The binder covers a mostly helical surface of a hemerythrin-like domain-containing protein from Bacillales, where hydrophobic side chains lie among charged and polar ones beside a short loop.

Target sequence: MEQNSHHCGAAMFGGRGPAKLCEPLARLQLEHGPLREQMNAFAREAAEIGQDGGITDWSGRLAELKRKVDAFVSELDPHSEREEGTLFPLMAKYIGRETGPIAVMEYEHDLAKANLKKFREAVEQLEGAVDAERAKDIASYAIQAHAVLTEHFMKEENVLFPMAENILNEEEKAELGRAVGLA

Starting minibinder, 67 residues: SGADRHRLILQARDLLGEVAQALIDHAGDPEAARAEARRLLEETLKDVLPGYRATLRGLIESAIDEI

Computed backbone of the complex, before any changes:
């Protein structure tokens, strides 16, 4: 029987995070850093859409924003799919899936992904010049996704990942490790 | 019902966010964080439909205890 005597926790996050996280949970949390950088950047750009009275056609700026959102989605999807496919089902065996923390996490994934999808589709379907009011409506999807994910990461880091560390057994942590690419 | 379930999810979302913020605000003091989290739970429960209070309390208290 193999056992990870360190549970991958102690040194990963330098004292401000959970006391320690096993390596697969620490990996998921570390992935939040680059994802935050990307989504903070596109949210700043989204907030500028439609605000400059000197710009009469916003289609170019929306296309630039979409490239950043597309890049973000390409990084977000594998991260969230490991949570949805492995972490959340494992935790749900202990704490349920219908109305508690796991239901919240899945709801927020769906909401963020729906807003990102609406943004990307709206920009893809643009024809001709885009005025400020329409551009703001479109950019609001990206802004909403950023707001949802900002709160979502905070809840995962401060509540969900520490809870997972305490309730999952060693075999379940090994299963999560395989899902995030450690074995 | 589906509408009731959705309402409970939104209430749990807001509470979970407040609990997470309490942990940030009380970093290094788990007992203070738990106390604030329980206070927030009790405030939230005042607005939860009576038939769902025990369910939400049970799930969130479990989360608080694992902190």
């Amino acid at each position: 029987m193999e056992q990870n005597s360190h549970h991958c926790g102690a040194a990963m996050f330098g004292g401000r995070g959970p006391a320690k996280l096993c390596e697969p949970l620490a990996r998921l949390q570390l992935e939040h850093g680059p994802l935050r950088e990307q989504m903070n950047a596109f949210a700043r750009e989204a907030a500028e859409i439609g605000q400059d009275g000197g710009i009469t056609d916003w289609s170019g700026r929306l296309a630039e924003l979409k490239r950043k959102v597309d890049a973000f989605v390409s990084e977000l999807d594998p991260h969230s799919e490991r949570e949805e496919g492995t972490l959340f089902p494992l935790m749900a065996k202990y704490i349920g899936r219908e109305t508690g923390p796991i239901a919240v996490m899945e709801y927020e994934h769906d909401l963020a992904k729906a807003n990102l999808k609406k943004f990307r589709e709206a920009v893809e379907q643009l024809e001709g010049a885009v005025d400020a009011e329409r551009a703001k409506d479109i950019a609001s999807y990206a802004i909403q996704a950023h707001a949802v994910l900002t709160e979502h990461f905070m809840k995962e880091e401060n509540v969900l990942f520490p809870m997972a560390e305490n309730i999952l057994n060693e075999e379940e942590k090994a299963e999560l490790g395989r899902a995030v690419g450690l074995a | 019902s589906g509408a009731d379930r959705h309402r409970l999810i939104l209430q749990a979302r807001d509470l979970l966010g407040e609990v997470a913020q309490a942990l940030i605000d009380h970093a290094g003091d788990p007992e203070a964080a738990r106390a604030e989290a329980r206070r927030l739970l009790e405030e939230t429960l005042k607005d939860v439909l009576p038939g769902y209070r025990a369910t939400l309390r049970g799930l969130i208290e479990s989360a608080i205890d694992e902190i």

The structures and binding outcomes described here are computed predictions, not measurements.

Binder helix 1 runs across the target from E98 and Y107, past V104, to M154 and N158. Helix 3 reaches target G100, M163 and N166. Each variant is made from, and compared with, the working design, meaning the best one so far. Mutations always refer to the binder.

## Variant 1: A20W

Binder A20, in helix 1, rests against target M154 and K155. Tryptophan here is expected to reduce affinity sharply. The variant has no reliable binding pose, which suggests that an indole ring cannot fit where a methyl group sits.

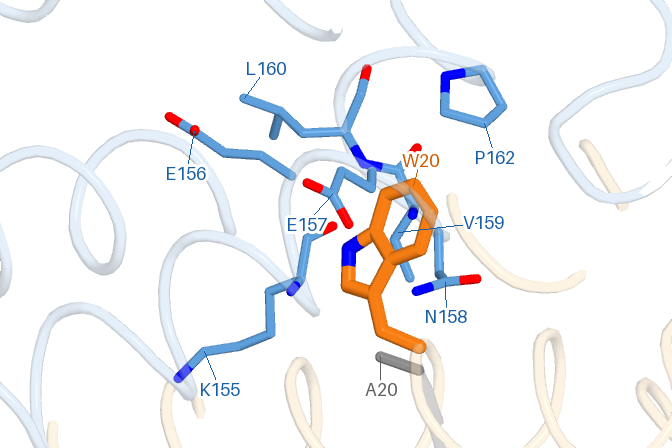
A20W near target K155, N158, V159 and P162, with the old side chain gray, the new one orange and target residues blue. Only one of the repeated predictions is pictured each time, with dashes for its possible hydrogen bonds; some don't hold up in repeat predictions, and the text doesn't count them.

## Variant 2: D29N

D29 lies in a binder loop and makes no lasting contact with the target. The amide leaves the score essentially unchanged and is not kept. N29 is also out of steady contact, so this charge probably matters little.

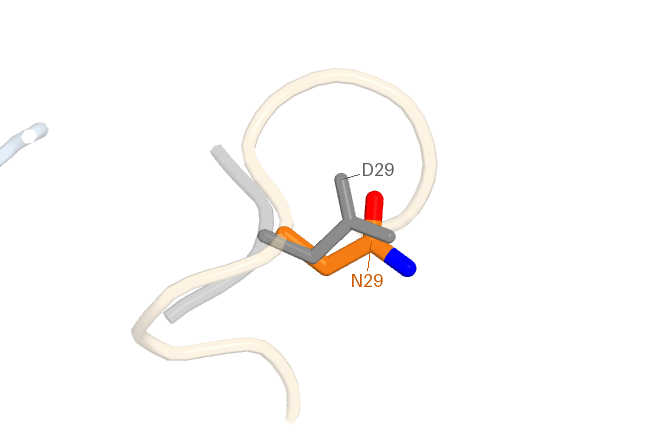
D29N, with no target residue near enough to draw.

## Variant 3: A12L+A20Q

In helix 1, A12 grazes target T99 and V104, while A20 meets target M154 and K155. The pair is far inferior by the score. The binder cannot be placed with confidence. Either larger side chain could crowd the interface, and their effects cannot be separated.

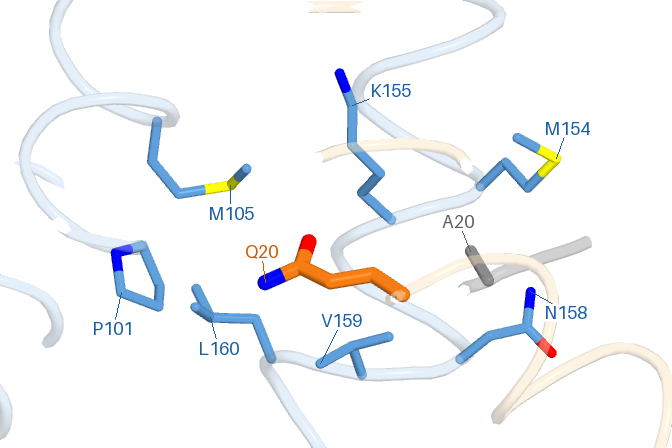
A20Q among target M154, K155, N158 and V159.

## Variant 4: G17W

G17, in helix 1, only brushes target M154 and K155. Replacing it with tryptophan is expected to hurt badly. No dependable pose emerges, perhaps because the helix needs glycine's lack of bulk to approach the target closely.

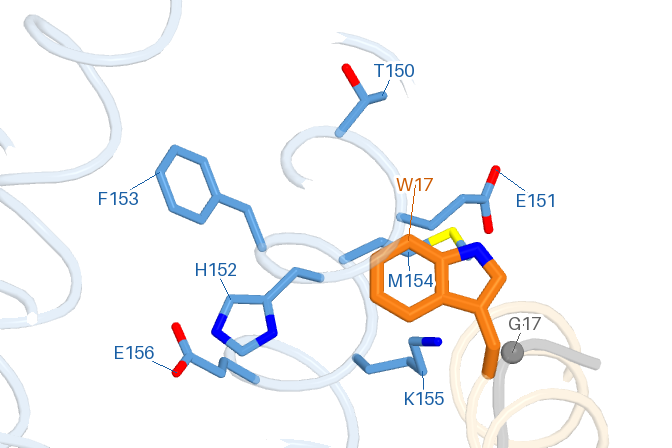
G17W beside the target stretch from T150 to E156.

## Variant 5: H6Y

Binder H6, early in helix 1, leans on target Y107. Tyrosine is expected to reduce affinity greatly. Although a ring remains, the binding pose becomes uncertain, so histidine's smaller size or its ring nitrogens may matter.

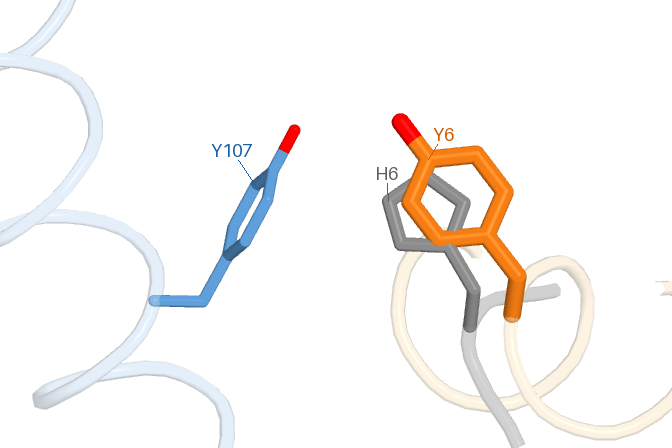
H6Y next to target Y107.

## Variant 6: I9V+L16Y

On helix 1, I9 contacts target A103, V104 and Y107, and L16 nestles among target P101, V104, K155 and V159. Together the mutations are expected to hurt severely. There is no trustworthy pose to inspect. Valine may give up hydrophobic contact and tyrosine may overfill the leucine's site, but neither is tested alone.

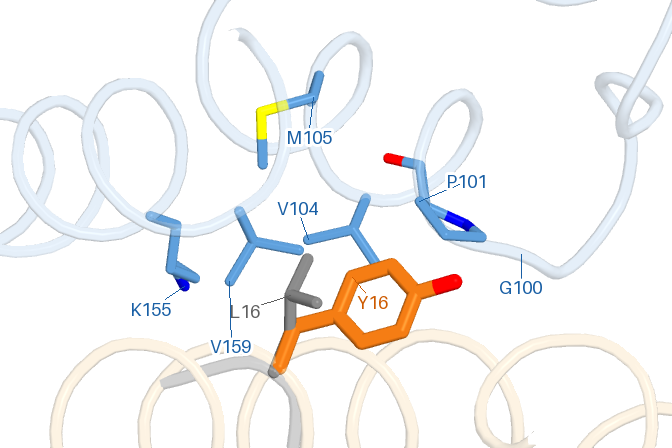
L16Y among target P101, V104, K155 and V159.

## Variant 7: H6M

This mutation swaps the binder histidine beside target Y107 for a flexible, nonpolar chain. The result is far inferior by the score, and its placement is unresolved. Since neither methionine nor tyrosine substitutes for H6, hydrophobic contact alone seems insufficient here.

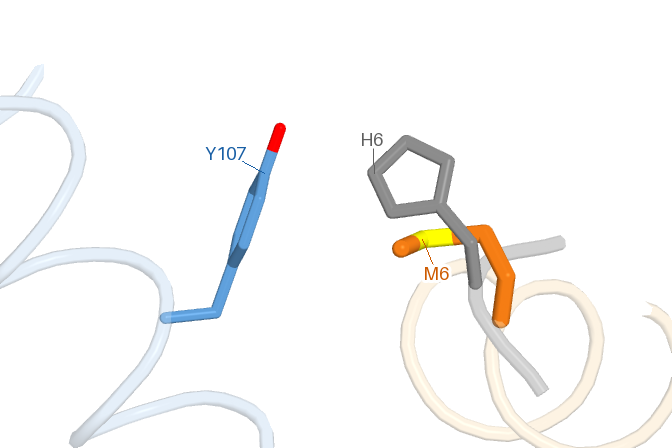
H6M next to target Y107.

## Variant 8: L23W

L23, late in helix 1, makes glancing contact with target N158 and V159. Tryptophan is expected to reduce affinity substantially, so the starting sequence remains the working design. The complex has no convincing arrangement, possibly because the gap is too narrow for a rigid double ring.

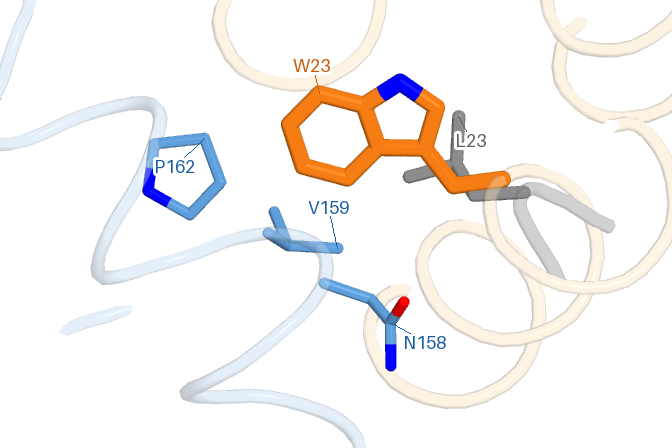
L23W near target N158, V159 and P162.

## Variant 9: A12V

Binder A12, just within reach of target T99 and V104, now changes alone. Valine is expected to enhance affinity greatly, and this variant becomes the working design.

V12 settles against target G100 and V104. Elsewhere, binder R5 gains contact with target T99, and binder R13 loses its packing against target E108. The two added methyl groups probably fill a small hollow beside the target glycine. Leucine at this position appears only alongside A20Q, so its own fit is unknown.

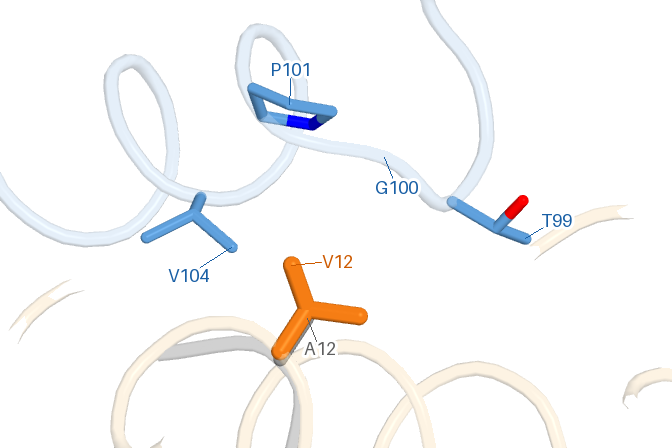
A12V with target T99, G100, P101 and V104.

## Variant 10: R13K+A20K

In the working design, helix 1 places R13 against target V104 and A20 against target M154 and K155. The two lysines are expected to hurt greatly and are dropped. The binder adopts a different pose, with K13 on target Y94 and K20 lacking a stable partner. Crowding at position 20 would fit the other replacements there, though R13K may contribute.

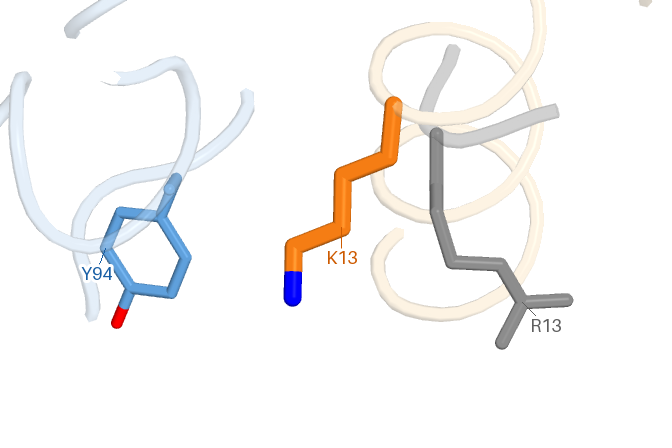
R13K with target Y94.

## Variant 11: R13S+L59F

Binder R13 touches target V104, and L59, in helix 3, touches target I95. The pair is about level by the score and is not carried forward.

S13 still meets V104 and hydrogen bonds to target E108 and K155. F59 spans target I95, G100 and P101, while binder A20 loses contact with target K155. Gains and losses may cancel, since new hydrogen bonds often just replace bonds to water.

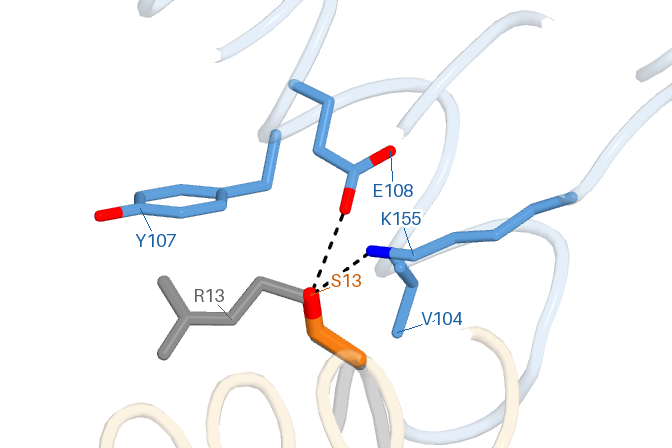
R13S with target V104, Y107, E108 and K155.

## Variant 12: A27P

A27 sits in a binder loop with no persistent target contact. Proline is far inferior by the score and is set aside. P27 finds no steady partner either, yet the pose shifts. Direct contacts do not explain the result, although proline's restricted backbone might distort the loop after helix 1.

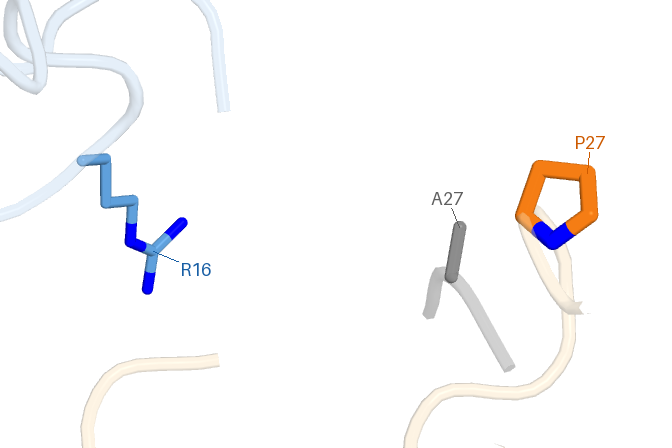
A27P with target R16.

## Variant 13: E66A

E66, at the end of helix 3, lies against target N166 and hydrogen bonds to it through both side chain and backbone. Alanine is expected to help, and it joins A12V in the working design.

A66 keeps the backbone bond and contacts target M163 as well as N166. A methyl group plausibly suits the neighboring methionine better than a carboxylate, which is costly to remove from water.

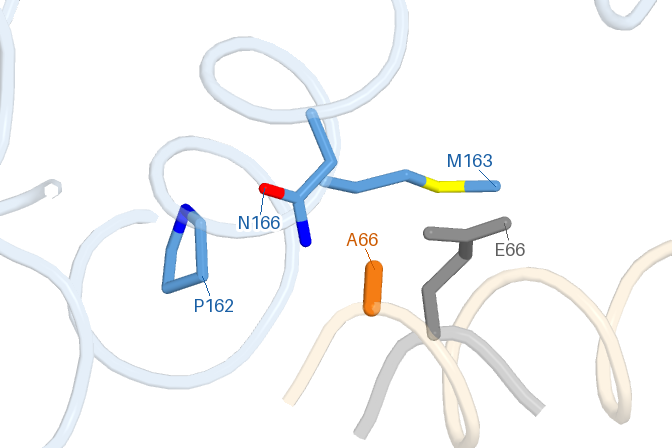
E66A with target P162, M163 and N166.

## Variant 14: L59Y

Binder L59 sits against target I95. Tyrosine is expected to leave affinity about the same, and the working design keeps leucine.

Y59 covers target T99, G100 and P101, hydrogen bonding to T99 and the G100 backbone. Binder I9, V12 and A66 gain contacts with target T99, P101 and P162, respectively. However, A66 loses its packing and backbone bond to target N166, which may offset those gains.

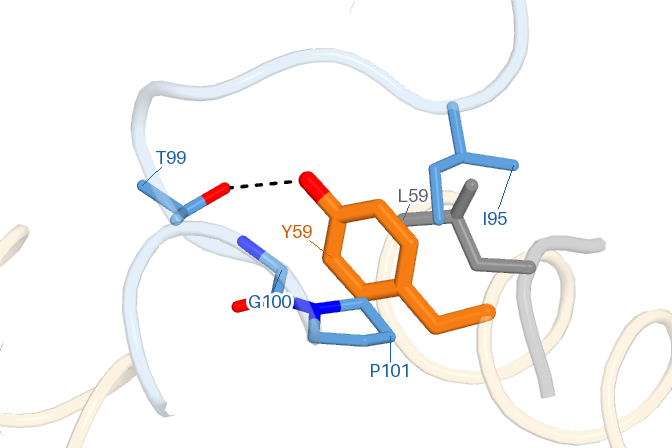
L59Y with target I95, T99, G100 and P101.

## Variant 15: L8F+L59Y

L8, in helix 1, contacts target T99, while binder L59 contacts target I95. The combination is superior by the score, and both mutations are kept.

F8 stays on T99, and Y59 makes the same contacts as in variant 14. Binder I9 trades target Y107 for T99, and binder A66 gains target P162. Hydrogen bonds are lost between binder R5 and the target E98 backbone, and between A66 and target N166.

Because L59Y alone is neutral, adding L8F makes the difference, perhaps by covering T99 with a broader surface. Whether F8 would help without Y59 is untested.

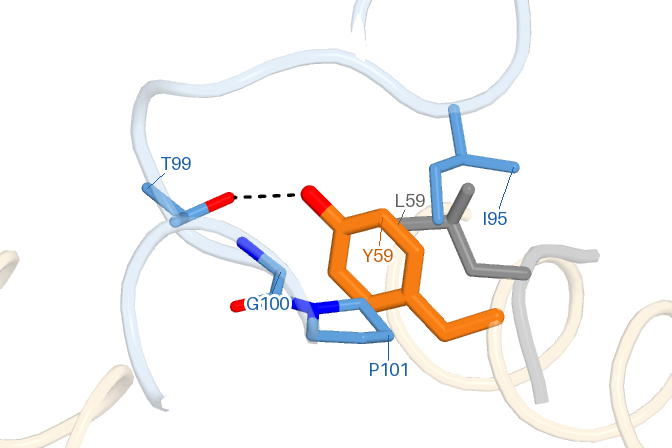
L59Y in the double variant, with target I95, T99, G100 and P101.

## The final design and the target's preferences

The best design is variant 15, which carries L8F+A12V+L59Y+E66A and is far superior to the start by the score.

Final sequence: SGADRHRFILQVRDLLGEVAQALIDHAGDPEAARAEARRLLEETLKDVLPGYRATLRGYIESAIDAI

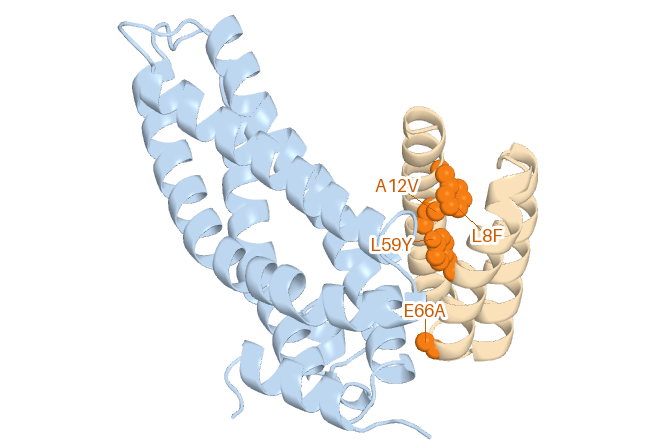
The final complex, with the target pale blue, the binder pale orange and side chains that differ from the start as orange spheres.

The predictions favor a closely fitted hydrophobic face on binder helix 1. I9, V12 and L16 gather around target V104, with valine at position 12 giving the largest predicted gain. H6 and L10 meet target Y107, and A20 and I24 meet target M154. They also favor aromatic side chains at binder positions 8 and 59 together, both against target T99, and a small, uncharged residue at position 66 near target M163.

The predictions argue against tryptophan at binder positions 17, 20 and 23, tyrosine or methionine in place of H6, and proline at position 27. Every variant that enlarges A20 fares much worse, so the favored binder stays small where it passes target M154 and K155.